Substitutions in a nanobody against an ArsC family protein

Target, an ArsC family protein from Flavobacteriaceae: MGIIANNDNEIRIYYSSETSIGKQAYAYVVSSEKKVLGIDVSKTKVPGSHWAEMAEALNVGIEKLINREHPDFVKHYGNKNIDLDQHDWLRILENHPETLAFPIVLMGKKVIKIKSPSDFVKYMEPNTRHIEDSNQ

Starting nanobody, numbered sequentially rather than by an antibody scheme: QVQLQESGGGLVQPGGSLRLSCAASGSSISDLFVGWYRQVPGKERELVATINDENKPLFADSARGRFTISRGNAKNTVYLQMNNLKPEDTAVYYCWSLDFSGGGLQTWGQGTQVTVSS

This is the structural model for those sequences.
């Protein structure tokens, strides 16, 4: 079953509590009056099918979900200009979720990447539910 | 398990100032996200300001430039200094905390009323 819901009053968020932006995103979302399912990817294994569904909804390749500048990525895979296939990228996210590049919020049919802490207030206001992926 | 108690609310004229305090007990706030939310009856609770575990603040647009948030770790207390208060700042102000080491548990205080009116 897919991870994208039809209910704008329920939020699912994939974040890492090992990153400042991940913690800030979760803090804003969990403090709302909406029902929240928070998935701390540093503490909970996320299936590759969920990562693939999120990447498809964002219209990006799997590699765009990965922070290639992350020390753990560099440690295990060297410099970041490596040529991997989609299955290899999925395995990296499954094994090293700390390399997740940004928190991902699912609200209704919208899948939103969170770019900065200051944008949380604007994205999480009720009126933002009408903006599909925010054209970003 | 942290417990939070707000104080410092009250009645103030437009343009005035108030300082809210949130005393924490049961656990230290030094490693927590802590902050302030407010609620007008019949409306959703909204962010005012938070300070994260790296001591970096985040403000709602309505608060930026007028409010300051700080953490007094020695007194286990979070402060919200509110300046240039406006009638639309009238609300119940709640202290809030979030503990990532405890599985992402949040805690709310009981609230303190702030009323801004002439």
């Amino acid at each position: 079953m897919g991870i994208i819901a039809n209910n704008d009053n329920e939020i699912r968020i994939y974040y890492s509590s090992e990153t400042s932006i991940g913690k800030q995103a979760y803090a804003y979302v969990v403090s709302s009056e909406k029902k929240v399912l928070g998935i701390d990817v540093s503490k909970t294994k996320v299936p590759g099918s969920h990562w693939a569904e999120m990447a498809e909804a964002l219209n990006v390749g799997i590699e765009k979900l990965i922070n290639r500048e992350h020390p753990d990525f560099v440690k295990h895979y060297g410099n970041k200009n490596i040529d991997l296939d989609q299955h290899d990228w999925l395995r990296i996210l499954e094994n090293h979720p700390e390399t997740l590049a940004f928190p991902i919020v699912l609200m209704g049919k919208k899948v939103i990447k969170i770019k900065s802490p200051s944008d949380f207030v604007k994205y999480m206001e009720p009126n933002t539910r009408h903006i599909e992926d925010s054209n970003q | 398990q942290v417990q939070l108690q707000e104080s410092g609310g009250g009645l103030v004229q437009p343009g005035g100032s108030l300082r809210l305090s949130c005393a924490a007990s049961g656990s230290s706030i030094s490693d927590l996200f802590v902050g302030w939310y407010r609620q007008v009856p019949g409306k959703e609770r909204e962010l005012v300001a938070t300070i994260n575990d790296e001591n970096k603040p985040l403000f709602a647009d309505s608060a930026r430039g007028r409010f300051t948030i700080s953490r007094g770790n020695a007194k286990n207390t979070v402060y919200l200094q509110m300046n240039n208060l406006k009638p639309e700042d009238t609300a119940v102000y709640y202290c809030w905390s979030l503990d990532f080491s405890g599985g992402g548990l949040q805690t709310w205080g009981q609230g303190t009323q702030v009323t801004v009116s002439s």

Every structure and effect on binding here is a computed prediction, not a measurement.

1. Problem: The starting nanobody is the first template, meaning the best design so far. Do E54P and W96F together impair its binding to the target? Solution: Yes, predicted binding is severely impaired, and the template stays. In the template, Trp96 of CDR3 rests against target Ala27 and Ser31, while Glu54 of CDR2 only grazes target Ser20. The variant cannot be placed reliably. A smaller ring may cover the target helix poorly, or proline may distort CDR2.

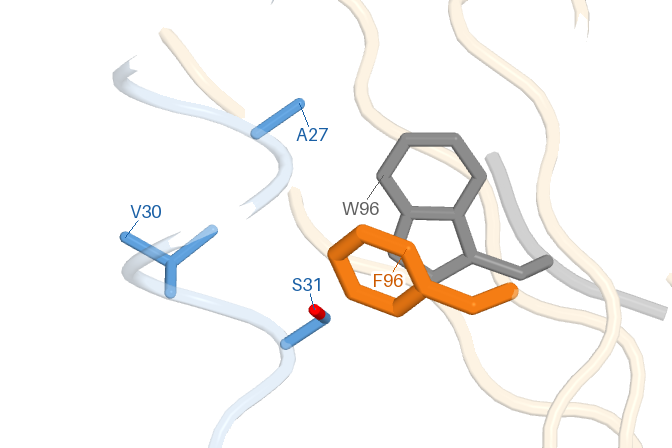
W96F beside target Ala27, Val30 and Ser31, with the old side chain gray, the new one orange and target residues blue. These views use one predicted model apiece and draw its polar contacts as dashes; the text counts only contacts that most of the models share.

2. Problem: Is binding preserved, improved, or reduced following N52D and G104A? Solution: Improved, by prediction, and this variant becomes the template. Binder Asn52 only brushes target Ser20 and Gln24, whereas Asp52 hydrogen-bonds to Gln24, whose amide suits a carboxylate partner. In CDR3, Ala104 trades glycine's backbone hydrogen bond to target Tyr26 for packing against that residue. Framework Leu47 also gains contact with target Tyr28. Either substitution could account for the gain.

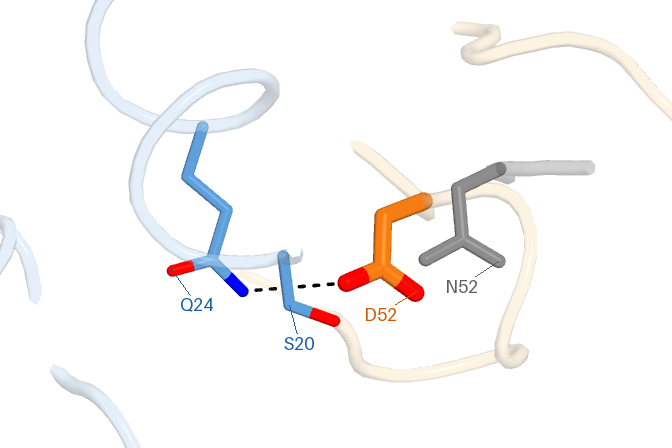
N52D with target Ser20 and Gln24.

3. Problem: Do D53Y and A104F strengthen binding? Solution: No, modelled binding gets much weaker, and neither is kept. The template's Asp53, in CDR2, forms a salt bridge with target Lys23, and its Ala104 lies against target Tyr26. The variant has no dependable binding geometry. Tyrosine removes the charge and phenylalanine may crowd Tyr26, but their effects cannot be separated here.

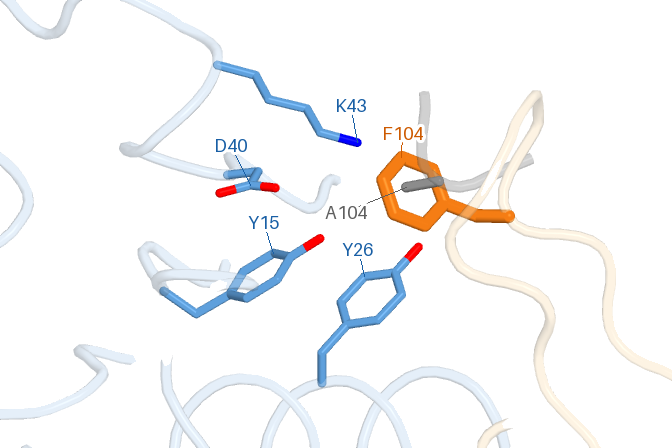
A104F with target Tyr15, Tyr26, Asp40 and Lys43.

4. Problem: In terms of binding, is the F33H variant an improvement or a regression over the template? Solution: A large predicted regression, so Phe33 stays. This CDR1 ring lies across Lys23, Gln24 and Ala27 of the target helix, and with histidine no convincing complex emerges. The smaller, more polar ring is probably a poor match for the nonpolar parts of those side chains.

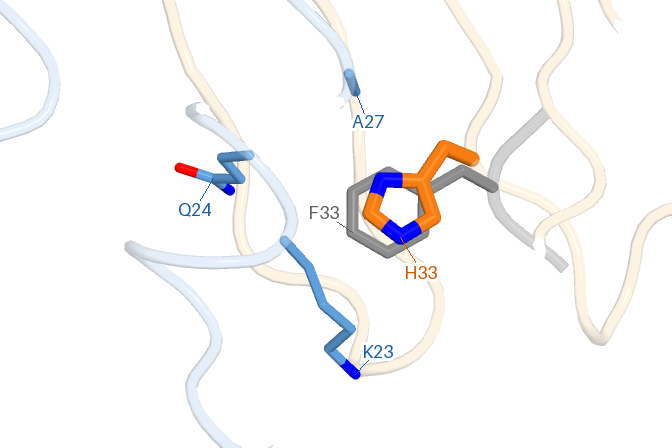
F33H with target Lys23, Gln24 and Ala27.

5. Problem: Do D53Y and F100W impair binding? Solution: No, computed binding is about the same, and the template is unchanged. Binder Tyr53 replaces the salt bridge with packing against target Lys23 and Gln24. In CDR3, Trp100 keeps phenylalanine's contacts with target Tyr15, Lys23 and Tyr26 and adds Ser17. The nanobody shifts: its Phe33 leaves target Lys23, its Phe33 and Thr50 meet target Tyr28, and its Leu47 moves from there to target Thr128. New packing may offset the lost charge pair.

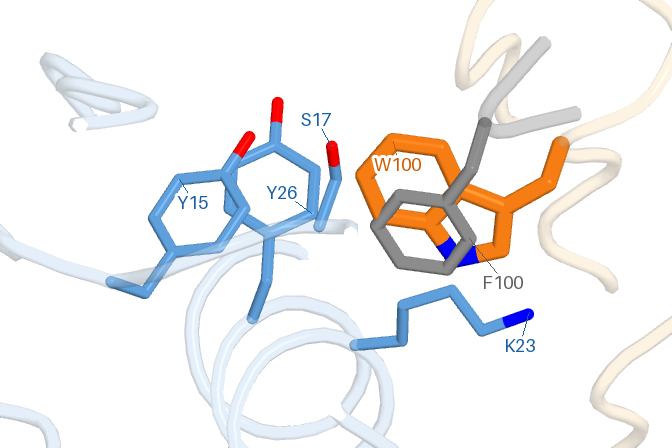
F100W with target Tyr15, Ser17, Lys23 and Tyr26.

6. Problem: Is binding preserved, improved, or reduced following L32I? Solution: Improved in the prediction, and Ile32 joins the template. Neither leucine nor isoleucine at this CDR1 position touches the target consistently, so contacts do not explain the gain. The beta-branched side chain might help shape the loop that carries binder Phe33.

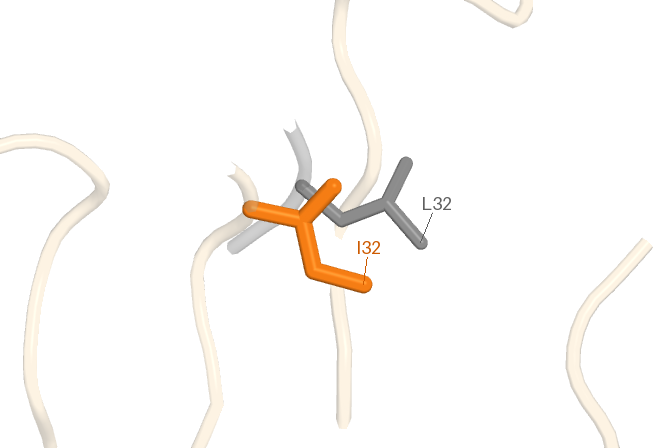
L32I, with no target residue close enough to draw.

7. Problem: Does L98I strengthen binding? Solution: No, binding is predicted to be far weaker, and Leu98 stays. This CDR3 leucine spans target Tyr26, Ala27 and Val30, whereas isoleucine reaches only Tyr26. A hydrogen bond that the template makes from binder Glu54 to target Ser20 also disappears. Since the two side chains are similarly hydrophobic, this patch of helix appears to select for shape.

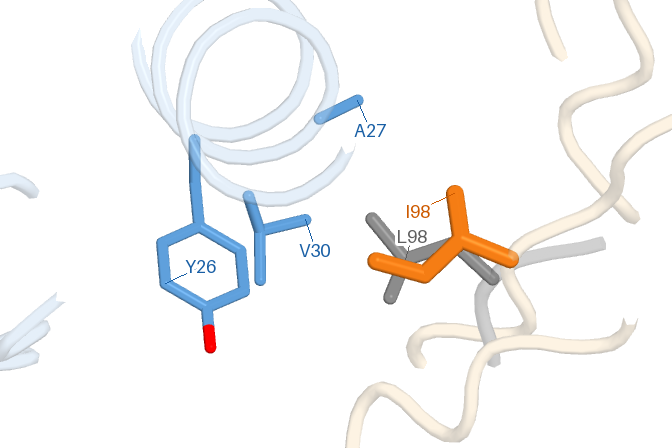
L98I with target Tyr26, Ala27 and Val30.

8. Problem: Is the variant with D52L and W96R an improvement or a regression? Solution: A large regression in modelled binding, and both are dropped. No reliable arrangement is found for it. Leucine cannot reproduce binder Asp52's hydrogen bond to target Gln24, and arginine puts a flexible, charged chain where binder Trp96 covers target Ala27 and Ser31. Either change could be responsible.

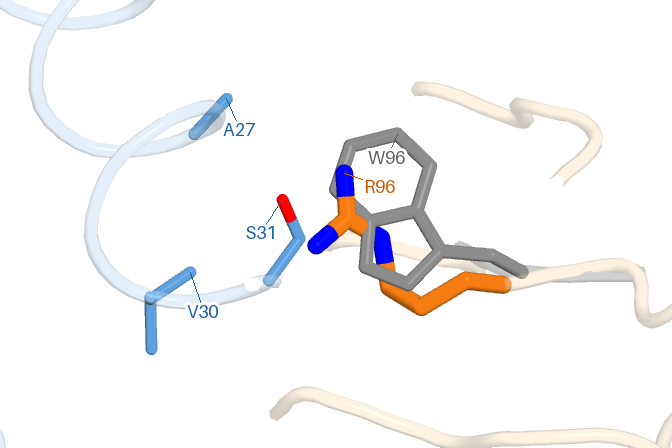
W96R with target Ala27, Val30 and Ser31, the variant overlaid on the template's pose.

9. Problem: Do D53S and L58G impair binding? Solution: Yes, predicted binding is badly impaired, so the template stands. The variant's position on the target is uncertain. Serine cannot keep binder Asp53's salt bridge to target Lys23. Leu58 of CDR2 only skims target Tyr28 and Pro117, although glycine there could loosen the backbone. This pair alone does not show which matters more.

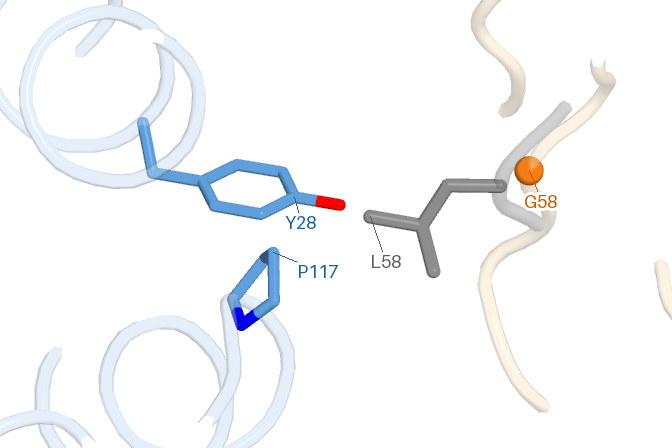
L58G with target Tyr28 and Pro117, the variant overlaid on the template's pose.

10. Problem: Is binding preserved, improved, or reduced following D53E and A104G? Solution: Greatly reduced, as computed, and neither is carried forward. The variant yields no trustworthy complex. Glutamate keeps binder Asp53's charge, but its extra length may misalign the pairing with target Lys23. Glycine also removes the methyl group that binder Ala104 sets against target Tyr26, so length alone cannot be blamed.

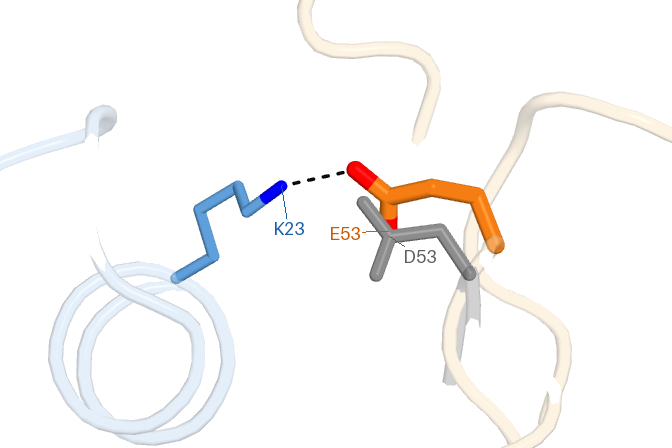
D53E with target Lys23.

11. Problem: Does F100Y strengthen binding? Solution: No, expected binding gets much weaker, and Phe100 stays. In the template, this ring sits against target Lys23 and Tyr26, while the tyrosine variant cannot be positioned with confidence. The only addition is a hydroxyl, which may be hard to accommodate in the template's orientation.

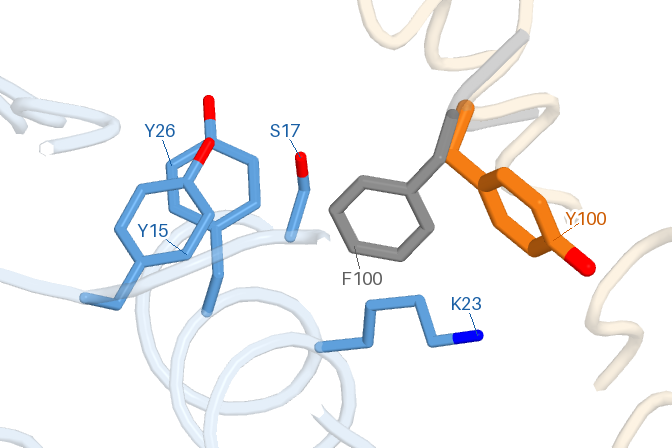
F100Y with target Tyr15, Ser17, Lys23 and Tyr26, the variant overlaid on the template's pose.

12. Problem: Is A104G alone an improvement or a regression over the template? Solution: A regression in predicted binding, so it is not adopted. Binder Ala104 presses against target Tyr26, which glycine hardly reaches. Binder Glu54 loses its hydrogen bond to target Ser20, although binder Leu58 gains contact with target Pro117. A small nonpolar side chain at binder position 104 seems useful, for packing or for restraining the loop.

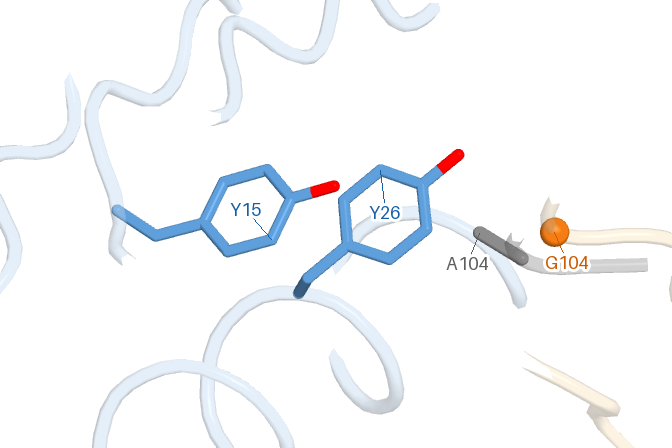
A104G with target Tyr15 and Tyr26.

13. Problem: Do F33L and E54Q impair binding? Solution: Yes, modelled binding is severely impaired, and the template is retained. The variant finds no well-defined placement. Leucine lacks the flat face that binder Phe33 lays over target Lys23, Gln24 and Ala27, and neutral glutamine may be a poorer partner for target Ser20 than binder Glu54. Either or both may matter.

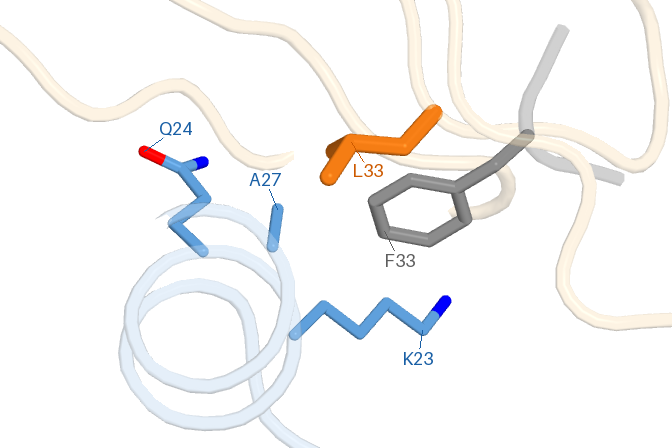
F33L with target Lys23, Gln24 and Ala27.

14. Problem: Is binding preserved, improved, or reduced following F59M and A104P? Solution: Improved, by prediction, and both enter the template. Position 59 in CDR2 makes no lasting target contact with either side chain, and binder Pro104 lies against target Tyr26 as alanine does. The contacts therefore leave the gain unexplained. Proline may stiffen CDR3 in a useful shape, but an indirect effect of Met59 is also possible.

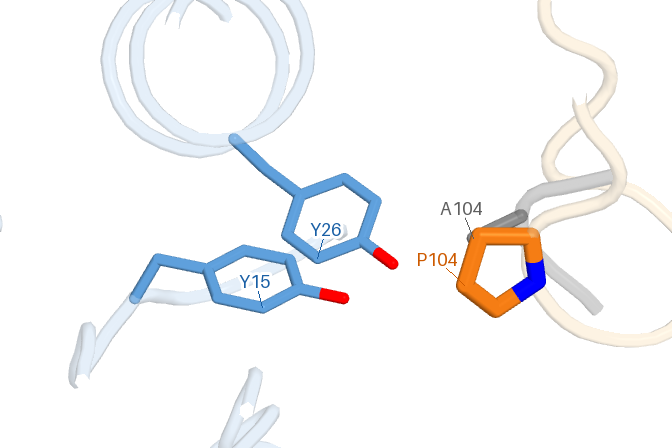
A104P with target Tyr15 and Tyr26.

15. Problem: Does D53S alone strengthen binding? Solution: No, computed binding gets far weaker, and Asp53 stays. Its salt bridge to target Lys23 is unavailable to serine, and no credible complex results. The tolerated tyrosine of variant 5 also lacks the charge, but it offers packing instead and comes with F100W. Serine is probably too small to compensate in that way.

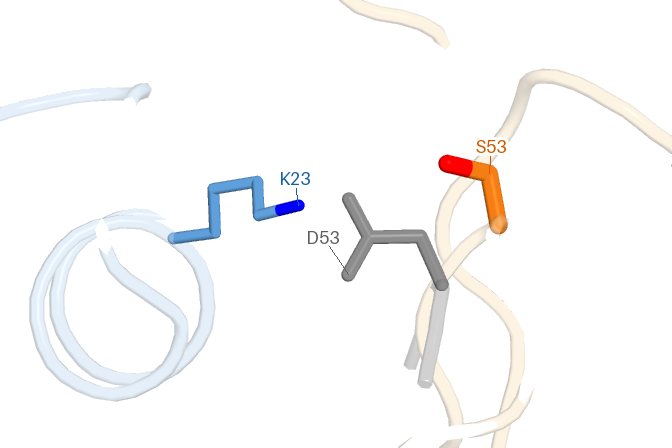
D53S with target Lys23.

16. Problem: Is the variant with F33Y and E54S an improvement or a regression? Solution: A regression in predicted binding, and neither is kept. Binder Tyr33 retains phenylalanine's contacts with target Lys23, Gln24 and Ala27, but binder Ser54 loses glutamate's hydrogen bond to target Ser20. Framework Arg45 also loses its hydrogen bond to the backbone of target Ser31 and its packing against target Glu33. Serine's short reach is a plausible cause, though the tyrosine may contribute.

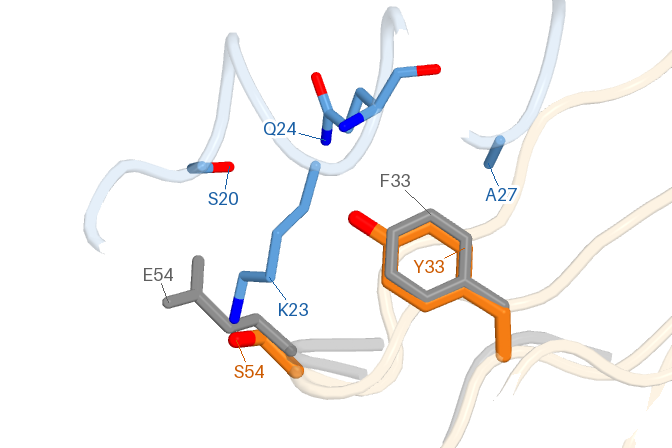
F33Y and E54S with target Ser20, Lys23, Gln24 and Ala27.

17. Problem: Do E54L and F100Y impair binding? Solution: Yes, binding is predicted to suffer greatly, and the template stands. Its Glu54 hydrogen-bonds to target Ser20 and its Phe100 meets target Lys23 and Tyr26, but neither replacement holds a steady contact. The nanobody moves, its Arg45 loses the same interactions as in variant 16, and its Trp96 leaves target Ser31. F100Y is damaging alone in variant 11, so the leucine's share is unclear.

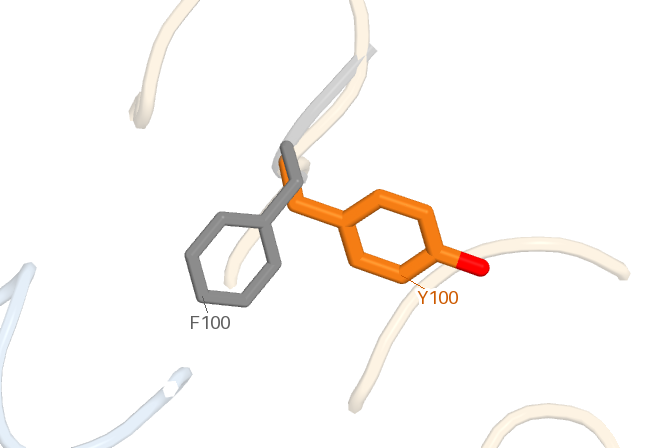
F100Y, with the template overlaid on the variant's pose and no target residue close enough to draw.

18. Problem: Is binding preserved, improved, or reduced following K56Q and F100Y? Solution: Reduced, as modelled, and neither is adopted. Lys56 of CDR2 lightly touches target Ser20 and Gln24, and Gln56 grazes only Gln24. In a shifted pose, binder Tyr100 keeps the packing against target Lys23 and Tyr26 and hydrogen-bonds to the Lys23 backbone, while binder Leu58 meets target Pro117. These contacts do not explain the decline, and they show that an added hydrogen bond need not make a better design.

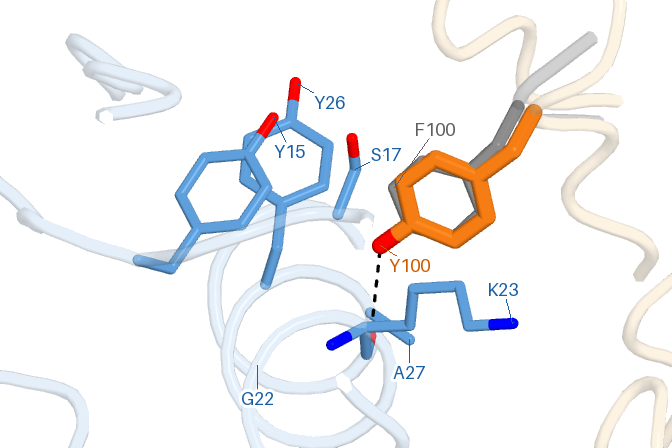
F100Y with target residues including Tyr15, Ser17, Lys23 and Tyr26.

The best design overall is variant 14, which carries L32I, N52D, F59M and G104P relative to the start. Its predicted binding is far better than the starting nanobody's, and its interface is modelled with moderate confidence.

Final sequence: QVQLQESGGGLVQPGGSLRLSCAASGSSISDIFVGWYRQVPGKERELVATIDDENKPLMADSARGRFTISRGNAKNTVYLQMNNLKPEDTAVYYCWSLDFSGGPLQTWGQGTQVTVSS

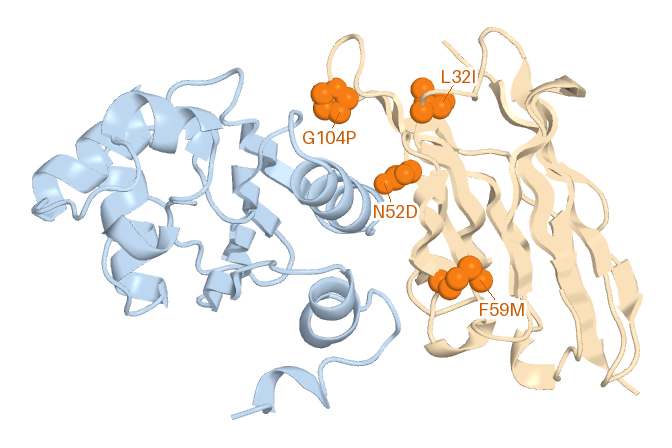
The whole final complex, with the target pale blue, the binder pale orange and side chains that differ from the start as orange spheres.

The predictions favor a binder that covers the target helix around Lys23 to Ser31 with closely fitted nonpolar side chains. Binder Phe33 lies over target Lys23, Gln24 and Ala27, binder Trp96 over Ala27 and Ser31, binder Leu98 over Tyr26, Ala27 and Val30, and binder Phe100 over Lys23 and Tyr26. Target Tyr26 is also best served by a compact residue at binder position 104, either alanine or proline, the latter tested only alongside Met59. Away from direct contact, isoleucine is preferred to leucine at binder position 32.

Beside this patch, the predictions favor an acidic CDR2, with Asp52, Asp53 and Glu54 paired with target Gln24, Lys23 and Ser20 respectively. Binder Tyr37, Gln39, Arg45, Leu47, Gln106 and Trp108 hold the target stretch from Tyr28 to Glu33, though alternatives to them are untested.

Single substitutions argue against histidine at binder position 33, serine at 53, isoleucine at 98, tyrosine at 100 and glycine at 104. Replacing binder Trp96 or Glu54, or putting a bulky ring at 104, also looks unfavorable, but only on the evidence of paired substitutions. Against this target, even a chemically conservative change at a contact position can carry a large predicted cost.